# Thioredoxin and a nanobody: what does each mutation do?

The target is thioredoxin.

Target sequence: MRIEILGTGCPKCKKLEENAVKAVEELEHVEVVKVEDMDKILSYGVMMTPALAIDGKVVSSGKVADVEEIEKLIERAKKWGRGRN

Starting nanobody: QVQLVESGGGLVQAGGSLTLSCVASGRTDSIYAMGWFRQAPGKEREFVAAIKWSDGTTNYADSVKGRFTISRDDAKNTVYLQMNSLKPEETAVYYCAALRLYKVGGRYENYYYWGQGTQVTVSS

Folding the sequences together gives this model.
Amino acid sequence: MRIEILGTGCPKCKKLEENAVKAVEELEHVEVVKVEDMDKILSYGVMMTPALAIDGKVVSSGKVADVEEIEKLIERAKKWGRGRN
Amino acid sequence: QVQLVESGGGLVQAGGSLTLSCVASGRTDSIYAMGWFRQAPGKEREFVAAIKWSDGTTNYADSVKGRFTISRDDAKNTVYLQMNSLKPEETAVYYCAALRLYKVGGRYENYYYWGQGTQVTVSS
Repeated sequence: MRIEILGTGCPKCKKLEENAVKAVEELEHVEVVKVEDMDKILSYGVMMTPALAIDGKVVSSGKVADVEEIEKLIERAKKWGRGRN
Repeated sequence: QVQLVESGGGLVQAGGSLTLSCVASGRTDSIYAMGWFRQAPGKEREFVAAIKWSDGTTNYADSVKGRFTISRDDAKNTVYLQMNSLKPEETAVYYCAALRLYKVGGRYENYYYWGQGTQVTVSS
């Protein structure tokens, strides 16, 4: 599972990253990466940062999702991922 | 410091077409991108389309690809949204948005500006 933090390094973007790291700290095979190139961020269809993508799908934008919300988003993504391959 | 004024909203029948316009004024020299969002009653505001100002690169929500076209007239600081084959579920207030970026202390600061919105109603 790949979690992408879409943002240009603003304070809100850093807070979202911190929350995501906490949400996944007890999970295995989950990586959290930053995407800071605004051209790439726009290619996701995101104009409002910070945003969160899970396995290439934008699941939150324009807000700083808290740890509990990110945990819920991860659980939803696991349901989709079960039938992917 | 950036003012956005939308126009072109109205009532249209399903399958019809409508063109929205948005004029930017004020501090427009550092606009990075302009775009359109929409908000239907009881729903969150959602992305529709964006255009990067420097090179005209466009991005669309999957739900509108092939039916909507974003374009610009950079001499007039104007962005357009051509909406074709409209569906009743696309009834919403459409908002123009502008993004400015400044680099401060090794990071970018994102400044967002919003228009007041224009109503689009698609009758079945």

Residues are numbered sequentially along each chain. The structures and the verdicts on binding alike are computed by a structure prediction model; nothing here was measured in a laboratory.

## Round 1: N59G/L101I/Y108H/Y112F

Four mutations enter the starting design together. N59G, in CDR2, removes a side chain. L101I, Y108H and Y112F, all in CDR3, reshape a greasy residue, swap an aromatic ring for a smaller polar one, and strip a hydroxyl from a tyrosine. How does the set compare with the start?

Result: The quadruple mutant is a poorer predicted binder, so the starting design remains the working design. Before the change, N59 hydrogen-bonds to the backbone of target L42, L101 packs against target M38, Y108 touches target T8, and Y112 contacts target M47, M48 and T49. The model gives no reliable placement for the variant, so its new contacts cannot be read. Nor can the blame be assigned to any one of the four.

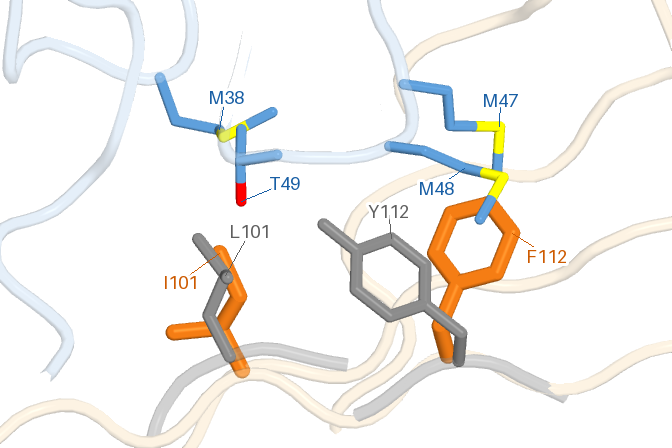
Close-up of Y112F and L101I, with the variant laid onto the earlier design's pose; old side chains are gray, new ones orange, and target residues M38, M47, M48 and T49 blue. In every panel, a dashed line is a polar contact in that particular model; the text goes by what most predictions agree on, which may be fewer bonds.

## Round 2: Y112N

Y112 sits late in CDR3. Asparagine is smaller and still polar, but has no aromatic ring. What does the swap do to the working design?

Result: The mutation is predicted to be harmless, with no clear gain, and it is not carried forward. Y112 hydrogen-bonds to the backbone of target M47 and T49 and to the T49 side chain, and packs on M47 and M48. N112 keeps only the hydrogen bond to the M47 backbone. Binder residue Y108 also loses its contacts with target T8. So many lost contacts would suggest a penalty, and nothing in the predicted interface explains why none appears.

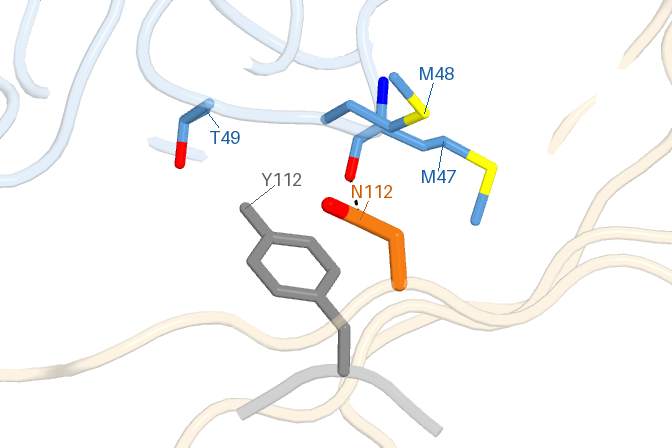
Close-up of Y112N, with target residues M47, M48 and T49.

## Round 3: L99Y

L99 is a greasy residue in CDR3. Tyrosine is larger, aromatic and carries a hydroxyl. Does the working design gain from it?

Result: Predicted affinity is lower, and L99 stays. The leucine packs against target M38. With tyrosine the predicted pose is too uncertain to say what replaces that contact. One plausible inference is that the extra bulk is hard to accommodate here.

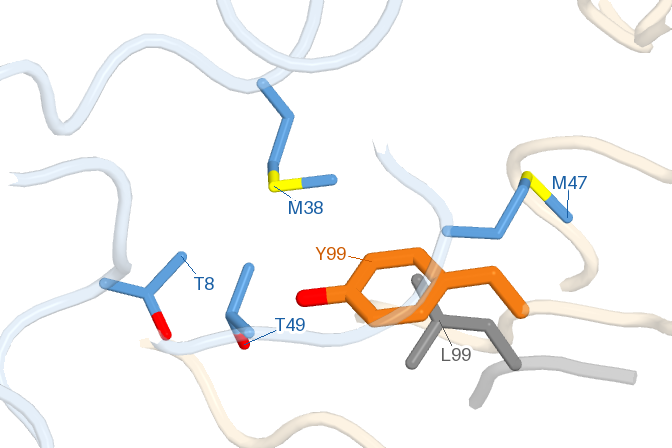
Close-up of L99Y, with target residues T8, M38, M47 and T49.

## Round 4: A98Y

The neighbouring CDR3 residue, A98, is small. What happens when it becomes a large tyrosine?

Result: Predicted binding is essentially unchanged, and the mutation is not adopted. A98 makes only marginal contact with target M47, and so does Y98, despite its size. Binder residue A33 loses its packing on target L42, at no visible cost. The new ring probably finds little of the target to hold.

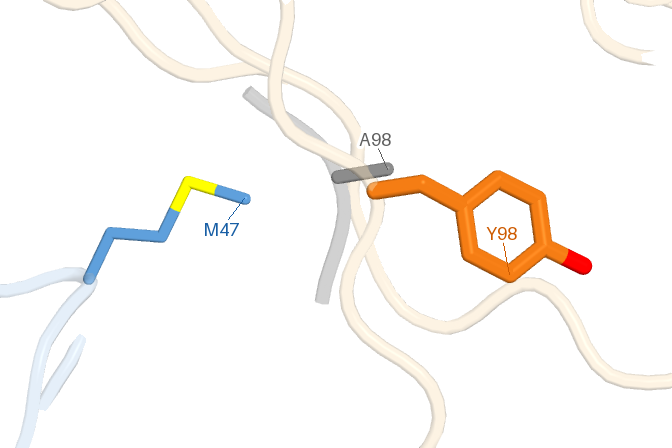
Close-up of A98Y, with target residue M47.

## Round 5: Y32L

Y32 lies in CDR1. Leucine keeps a greasy character but gives up the ring and the hydroxyl. How does the working design respond?

Result: The leucine variant is expected to be a weaker binder, and Y32 is retained. The tyrosine packs on target M38 and L42 and hydrogen-bonds to both the backbone and the side chain of target D39. No trustworthy pose emerges for L32. A likely reason for the drop is that leucine cannot make hydrogen bonds through its side chain beside the acidic D39.

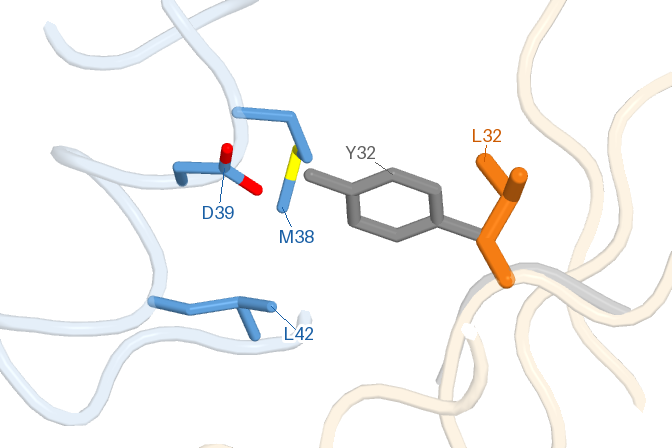
Close-up of Y32L, with the variant laid onto the earlier design's pose, and target residues M38, D39 and L42.

## Round 6: A50L

A50, in CDR2, has a very small side chain. Leucine is bigger and equally nonpolar. Is the extra size welcome?

Result: The mutation is predicted to strengthen binding, and L50 enters the working design. A50 only grazes target L42 and M47, whereas L50 packs on L42, G45 and M47. The gain comes even though binder residues Y32 and N59 each lose a hydrogen bond to the target's backbone, at D39 and L42 respectively. The larger nonpolar surface probably outweighs those losses.

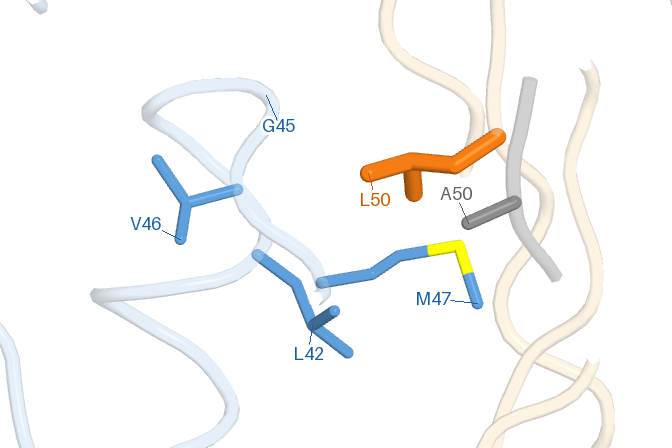
Close-up of A50L, with target residues L42, G45, V46 and M47.

## Round 7: N59H

With L50 in place, N59 in CDR2 becomes histidine, a larger polar residue with a ring. Does it matter?

Result: Hardly: predicted affinity stays about level, and N59 is kept. In this working design N59 hydrogen-bonds to the backbone of target S43 and packs on G45. H59 instead packs on L42 and S43, while binder residue K52 loses its packing on L42. One modest set of contacts seems to stand in for another.

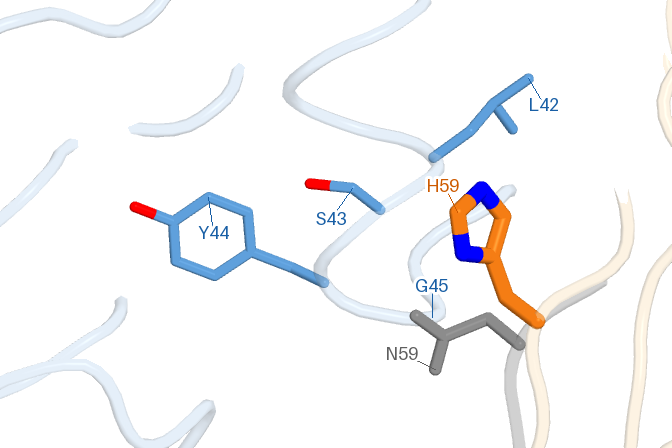
Close-up of N59H, with target residues L42, S43, Y44 and G45.

## Round 8: N110E

N110 is a polar CDR3 residue. Glutamate is slightly longer and negatively charged. What does it bring?

Result: On its own the mutation is predicted to be neutral, so the working design keeps N110. The asparagine has only slight contact with target T8, M38 and T49. E110 hydrogen-bonds to T8 and T49 and packs on T8 and M38. The contacts look richer, yet they do not translate into a predicted gain, and nothing in them says why.

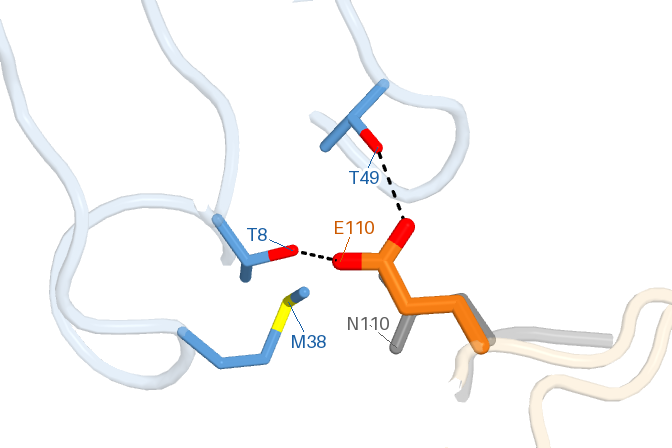
Close-up of N110E, with target residues T8, M38 and T49.

## Round 9: L50F/A98Y/Y108D/N110E

Four mutations now arrive together. L50F puts an aromatic ring in CDR2. In CDR3, A98Y and N110E return, joined by Y108D, which trades a ring for a small acid. Where does the combination land?

Result: The quadruple mutant is a better predicted binder, and all four mutations are carried forward. F50 keeps the packing on target L42, G45 and M47 and adds V46. D108 gains a hydrogen bond from its own backbone to T8, where Y108 had no lasting contact. E110 hydrogen-bonds to T8 and T49, while Y98 still has only a glancing touch on M47. Binder residues F47 and N59 each lose a contact. A98Y and N110E were neutral alone in earlier backgrounds, but that does not settle how the credit divides here.

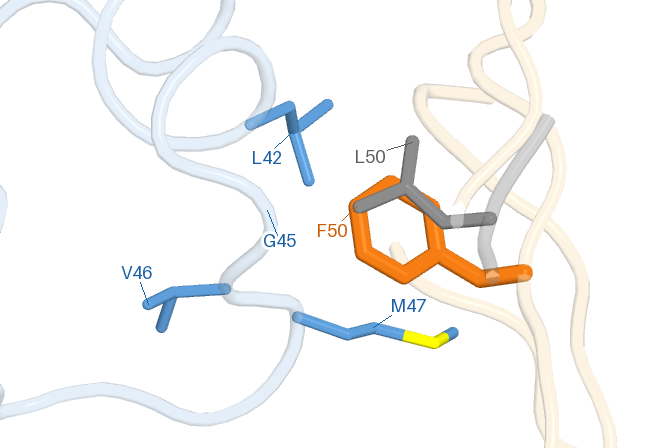
Close-up of L50F, with target residues L42, G45, V46 and M47.

## Round 10: Y32R

Position 32 in CDR1 comes up again, this time changing from tyrosine to arginine, which is long and positively charged. Is that better or worse than the tyrosine?

Result: It is expected to be a stronger binder, and R32 joins the working design. Both Y32 and R32 pack on target M38, so the listed contacts do not account for the gain. A positive charge may suit the neighbourhood of the acidic target residue D39, although no direct contact between the two is seen.

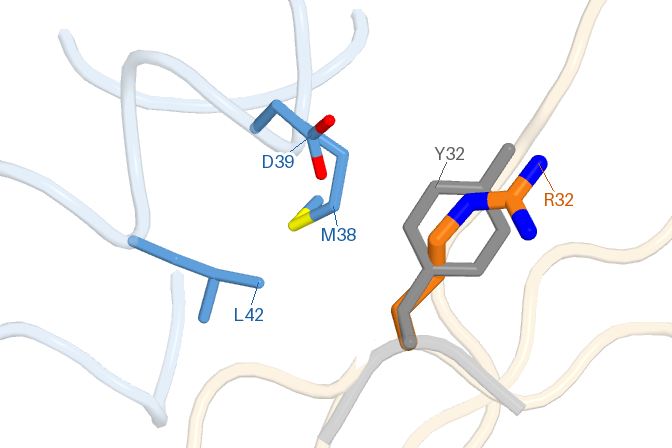
Close-up of Y32R, with target residues M38, D39 and L42.

## Round 11: K103R

K103 is in CDR3. Arginine keeps its positive charge and changes the shape of the side chain. Does the working design notice?

Result: Predicted binding does not shift appreciably, and K103 remains. Neither the lysine nor the arginine has a stable contact with the target. Binder residue R107 gains packing on target G9, without a predicted benefit. A like-for-like charge swap away from the interface plausibly changes little.

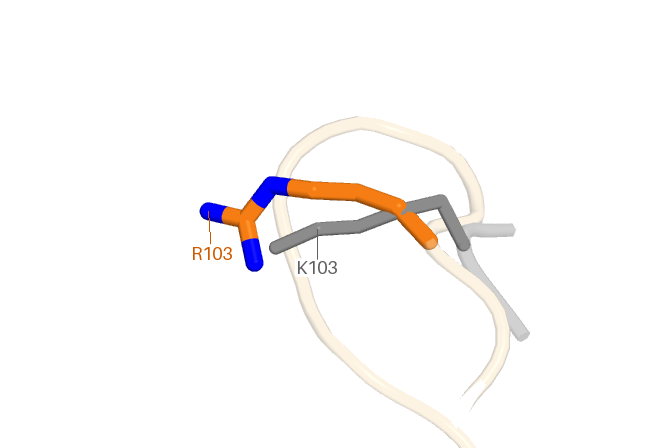
Close-up of K103R; no target residue is close enough to be drawn.

## Round 12: Y111E

Y111, also in CDR3, becomes glutamate, exchanging an aromatic ring for a negative charge. What follows?

Result: The mutation is predicted to be helpful, and E111 is carried forward. Neither Y111 nor E111 has a steady contact with the target, so the interface gives no explanation. The benefit could be indirect, but that remains a guess.

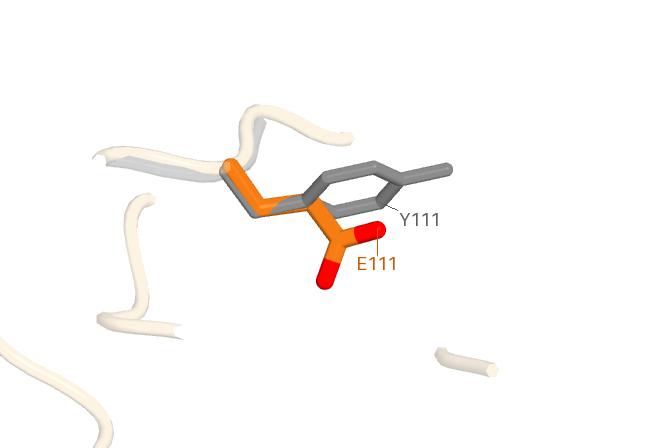
Close-up of Y111E; no target residue is close enough to be drawn.

## Round 13: S54Y

S54 is a small polar residue in CDR2. Tyrosine keeps a hydroxyl but adds a large ring. Can the working design take it?

Result: The mutation is predicted to be strongly harmful, and S54 stays. The serine hydrogen-bonds to target D39; Y54 has no lasting contact with the target. The damage spreads, as binder residues R32, A33 and K52 lose packing on target M38, M47 and D39 respectively. The ring is probably too bulky for this spot.

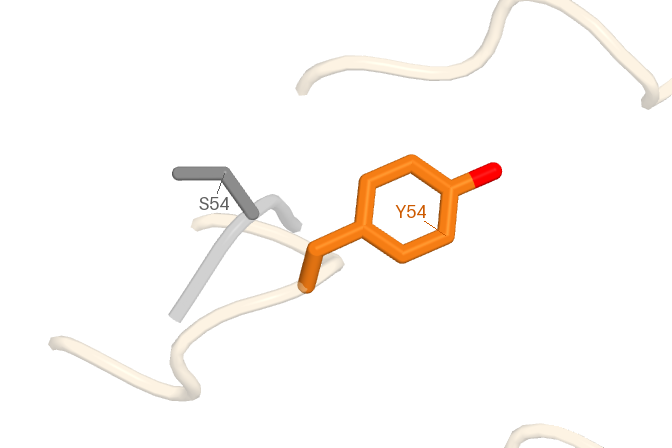
Close-up of S54Y, with the old binder laid onto the new pose; no target residue is close enough to be drawn.

## Round 14: L99Y

L99Y is tried again, now in a working design that has changed at several other positions. Does the new background alter the answer?

Result: The tyrosine variant is a far poorer predicted binder, and L99 is kept. As before, the leucine packs on target M38, and the variant's pose is too uncertain to interpret. The other changes do not rescue the tyrosine, which again fits a limit on size.

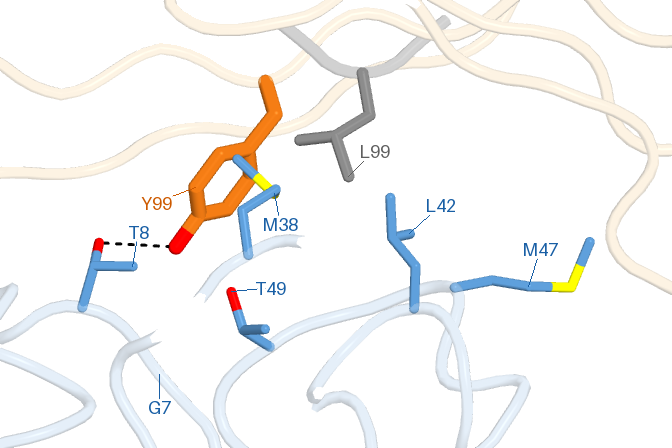
Close-up of L99Y, with target residues G7, T8, M38, L42, M47 and T49.

## Round 15: G35H/F50Y/K52D/S54Y

Four mutations go in at once. G35H, in CDR1, adds a ring where there was no side chain. In CDR2, F50Y adds a hydroxyl, K52D reverses a charge, and S54Y returns. What is the combined effect?

Result: Predicted affinity is much lower, and none of the four is adopted. In the working design F50 packs on target L42, G45, V46 and M47, K52 contacts D39 and L42, S54 hydrogen-bonds to D39, and G35 just brushes M47. The variant has no dependable pose. S54Y alone was already very harmful, so this round cannot show what the other three contribute.

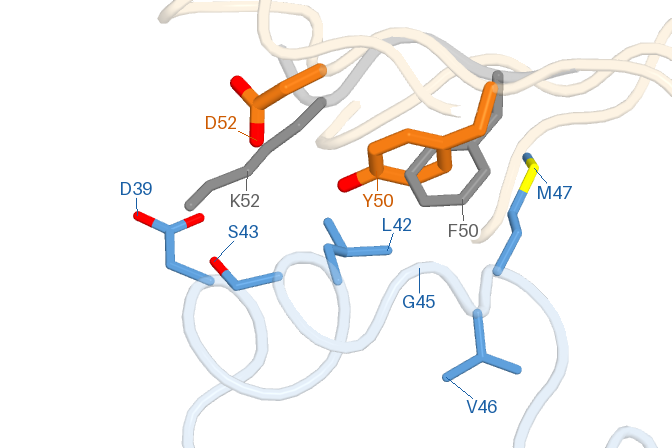
Close-up of F50Y and K52D, with the variant laid onto the earlier design's pose, and target residues D39, L42, S43, G45, V46 and M47.

## Round 16: L99F

Phenylalanine at CDR3 position 99 is aromatic like tyrosine but lacks the hydroxyl. Is it a better fit than the leucine?

Result: No; it is expected to be a much weaker binder, and L99 stays. This time the contacts are readable: L99 packs on target M38 alone, while F99 packs on M38, L42 and M47. More contact does not mean better predicted binding. With both aromatic residues disfavoured, excess bulk is a reasonable inference, not a demonstrated cause.

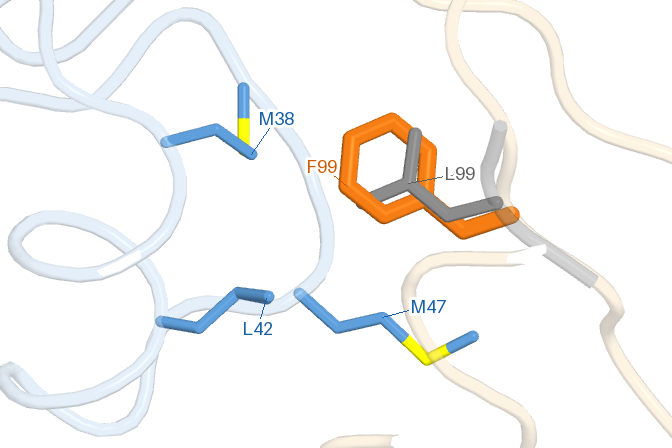
Close-up of L99F, with target residues M38, L42 and M47.

## Round 17: Y112W

Y112, late in CDR3, becomes tryptophan, which is larger still and has no hydroxyl. How does the working design fare?

Result: The mutation is predicted to weaken binding, and Y112 is kept. W112 retains the hydrogen bond to the backbone of target M47 and packs on M48 and T49, but the hydrogen bonds to T49 disappear. Binder residues E109 and E110 also lose packing, on target C10 and T49. Since the smaller N112 was tolerated in the starting design, the added bulk is a likelier culprit than the lost hydrogen bonds.

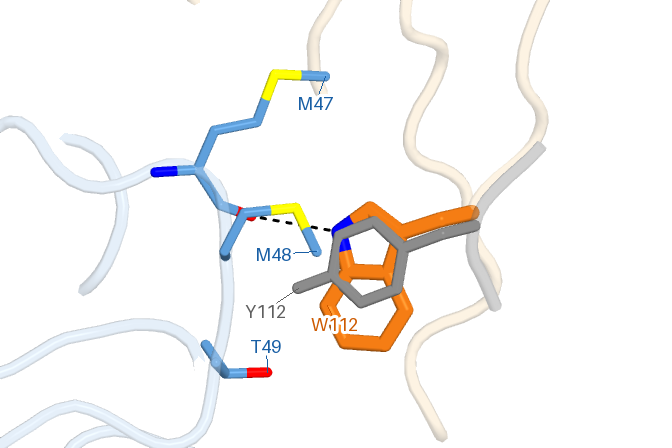
Close-up of Y112W, with target residues M47, M48 and T49.

## Round 18: N59P

N59 in CDR2 becomes proline, which is rigid and nonpolar. Does that upset the working design?

Result: Predicted affinity is about the same, and N59 remains. Both N59 and P59 pack on target G45, which fits the lack of change.

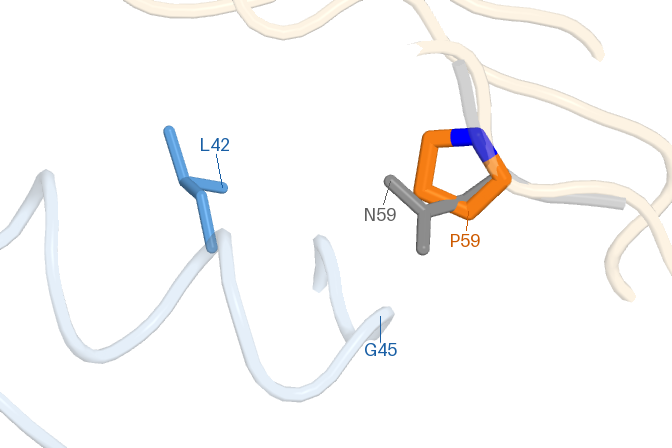
Close-up of N59P, with target residues L42 and G45.

## Round 19: F50A

F50A cuts the CDR2 phenylalanine back to the small alanine found in the starting design. How much depends on that ring?

Result: A great deal, it seems: the mutation is predicted to be severely harmful, and F50 stays. The phenylalanine packs on target L42, G45, V46 and M47, while A50 keeps only M47. Losing that much nonpolar surface is the likely reason.

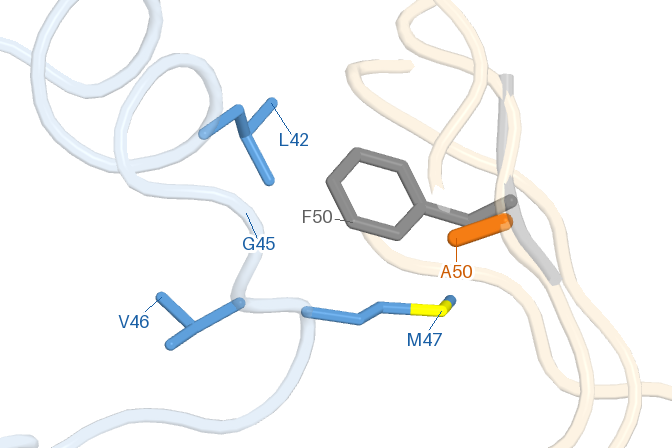
Close-up of F50A, with target residues L42, G45, V46 and M47.

## The best design and what this target wants

The best design is the one reached in Round 12. It carries Y32R, A50F, A98Y, Y108D, N110E and Y111E relative to the start, and is a far better predicted binder.

Final design: QVQLVESGGGLVQAGGSLTLSCVASGRTDSIRAMGWFRQAPGKEREFVAFIKWSDGTTNYADSVKGRFTISRDDAKNTVYLQMNSLKPEETAVYYCAYLRLYKVGGRDEEEYYWGQGTQVTVSS

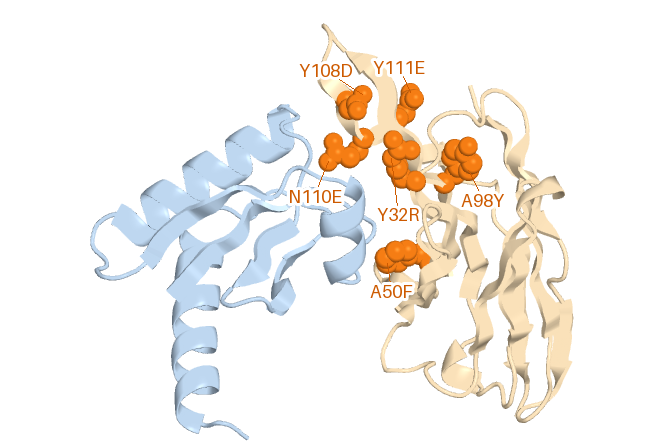
The whole final complex, with the target pale blue, the binder pale orange, and the side chains that differ from the start as orange spheres.

The predictions favor a large nonpolar side chain at binder position 50, set against target L42, G45, V46 and M47. Leucine improves on alanine, and cutting phenylalanine back to alanine is very costly. Whether phenylalanine beats leucine is less certain, because that step came with three others.

At position 99, beside target M38, they favor leucine and advise against tyrosine or phenylalanine, even when the aromatic residue touches more of the target. At position 54, they favor a small polar serine near target D39 and warn against tyrosine. At position 32, also close to D39, arginine is preferred to tyrosine, and tyrosine to leucine.

Position 112 suits tyrosine, which reaches target M47, M48 and T49. Asparagine is tolerated in the starting design, but tryptophan is best avoided. Position 59 accepts asparagine, histidine or proline; glycine was tested only within a losing group.

Acids at 108 and 110 sit well against target T8, with E110 also reaching T49, but their share of the gain is unresolved. E111 is predicted to help without touching the target, a reminder that contacts alone do not account for every outcome.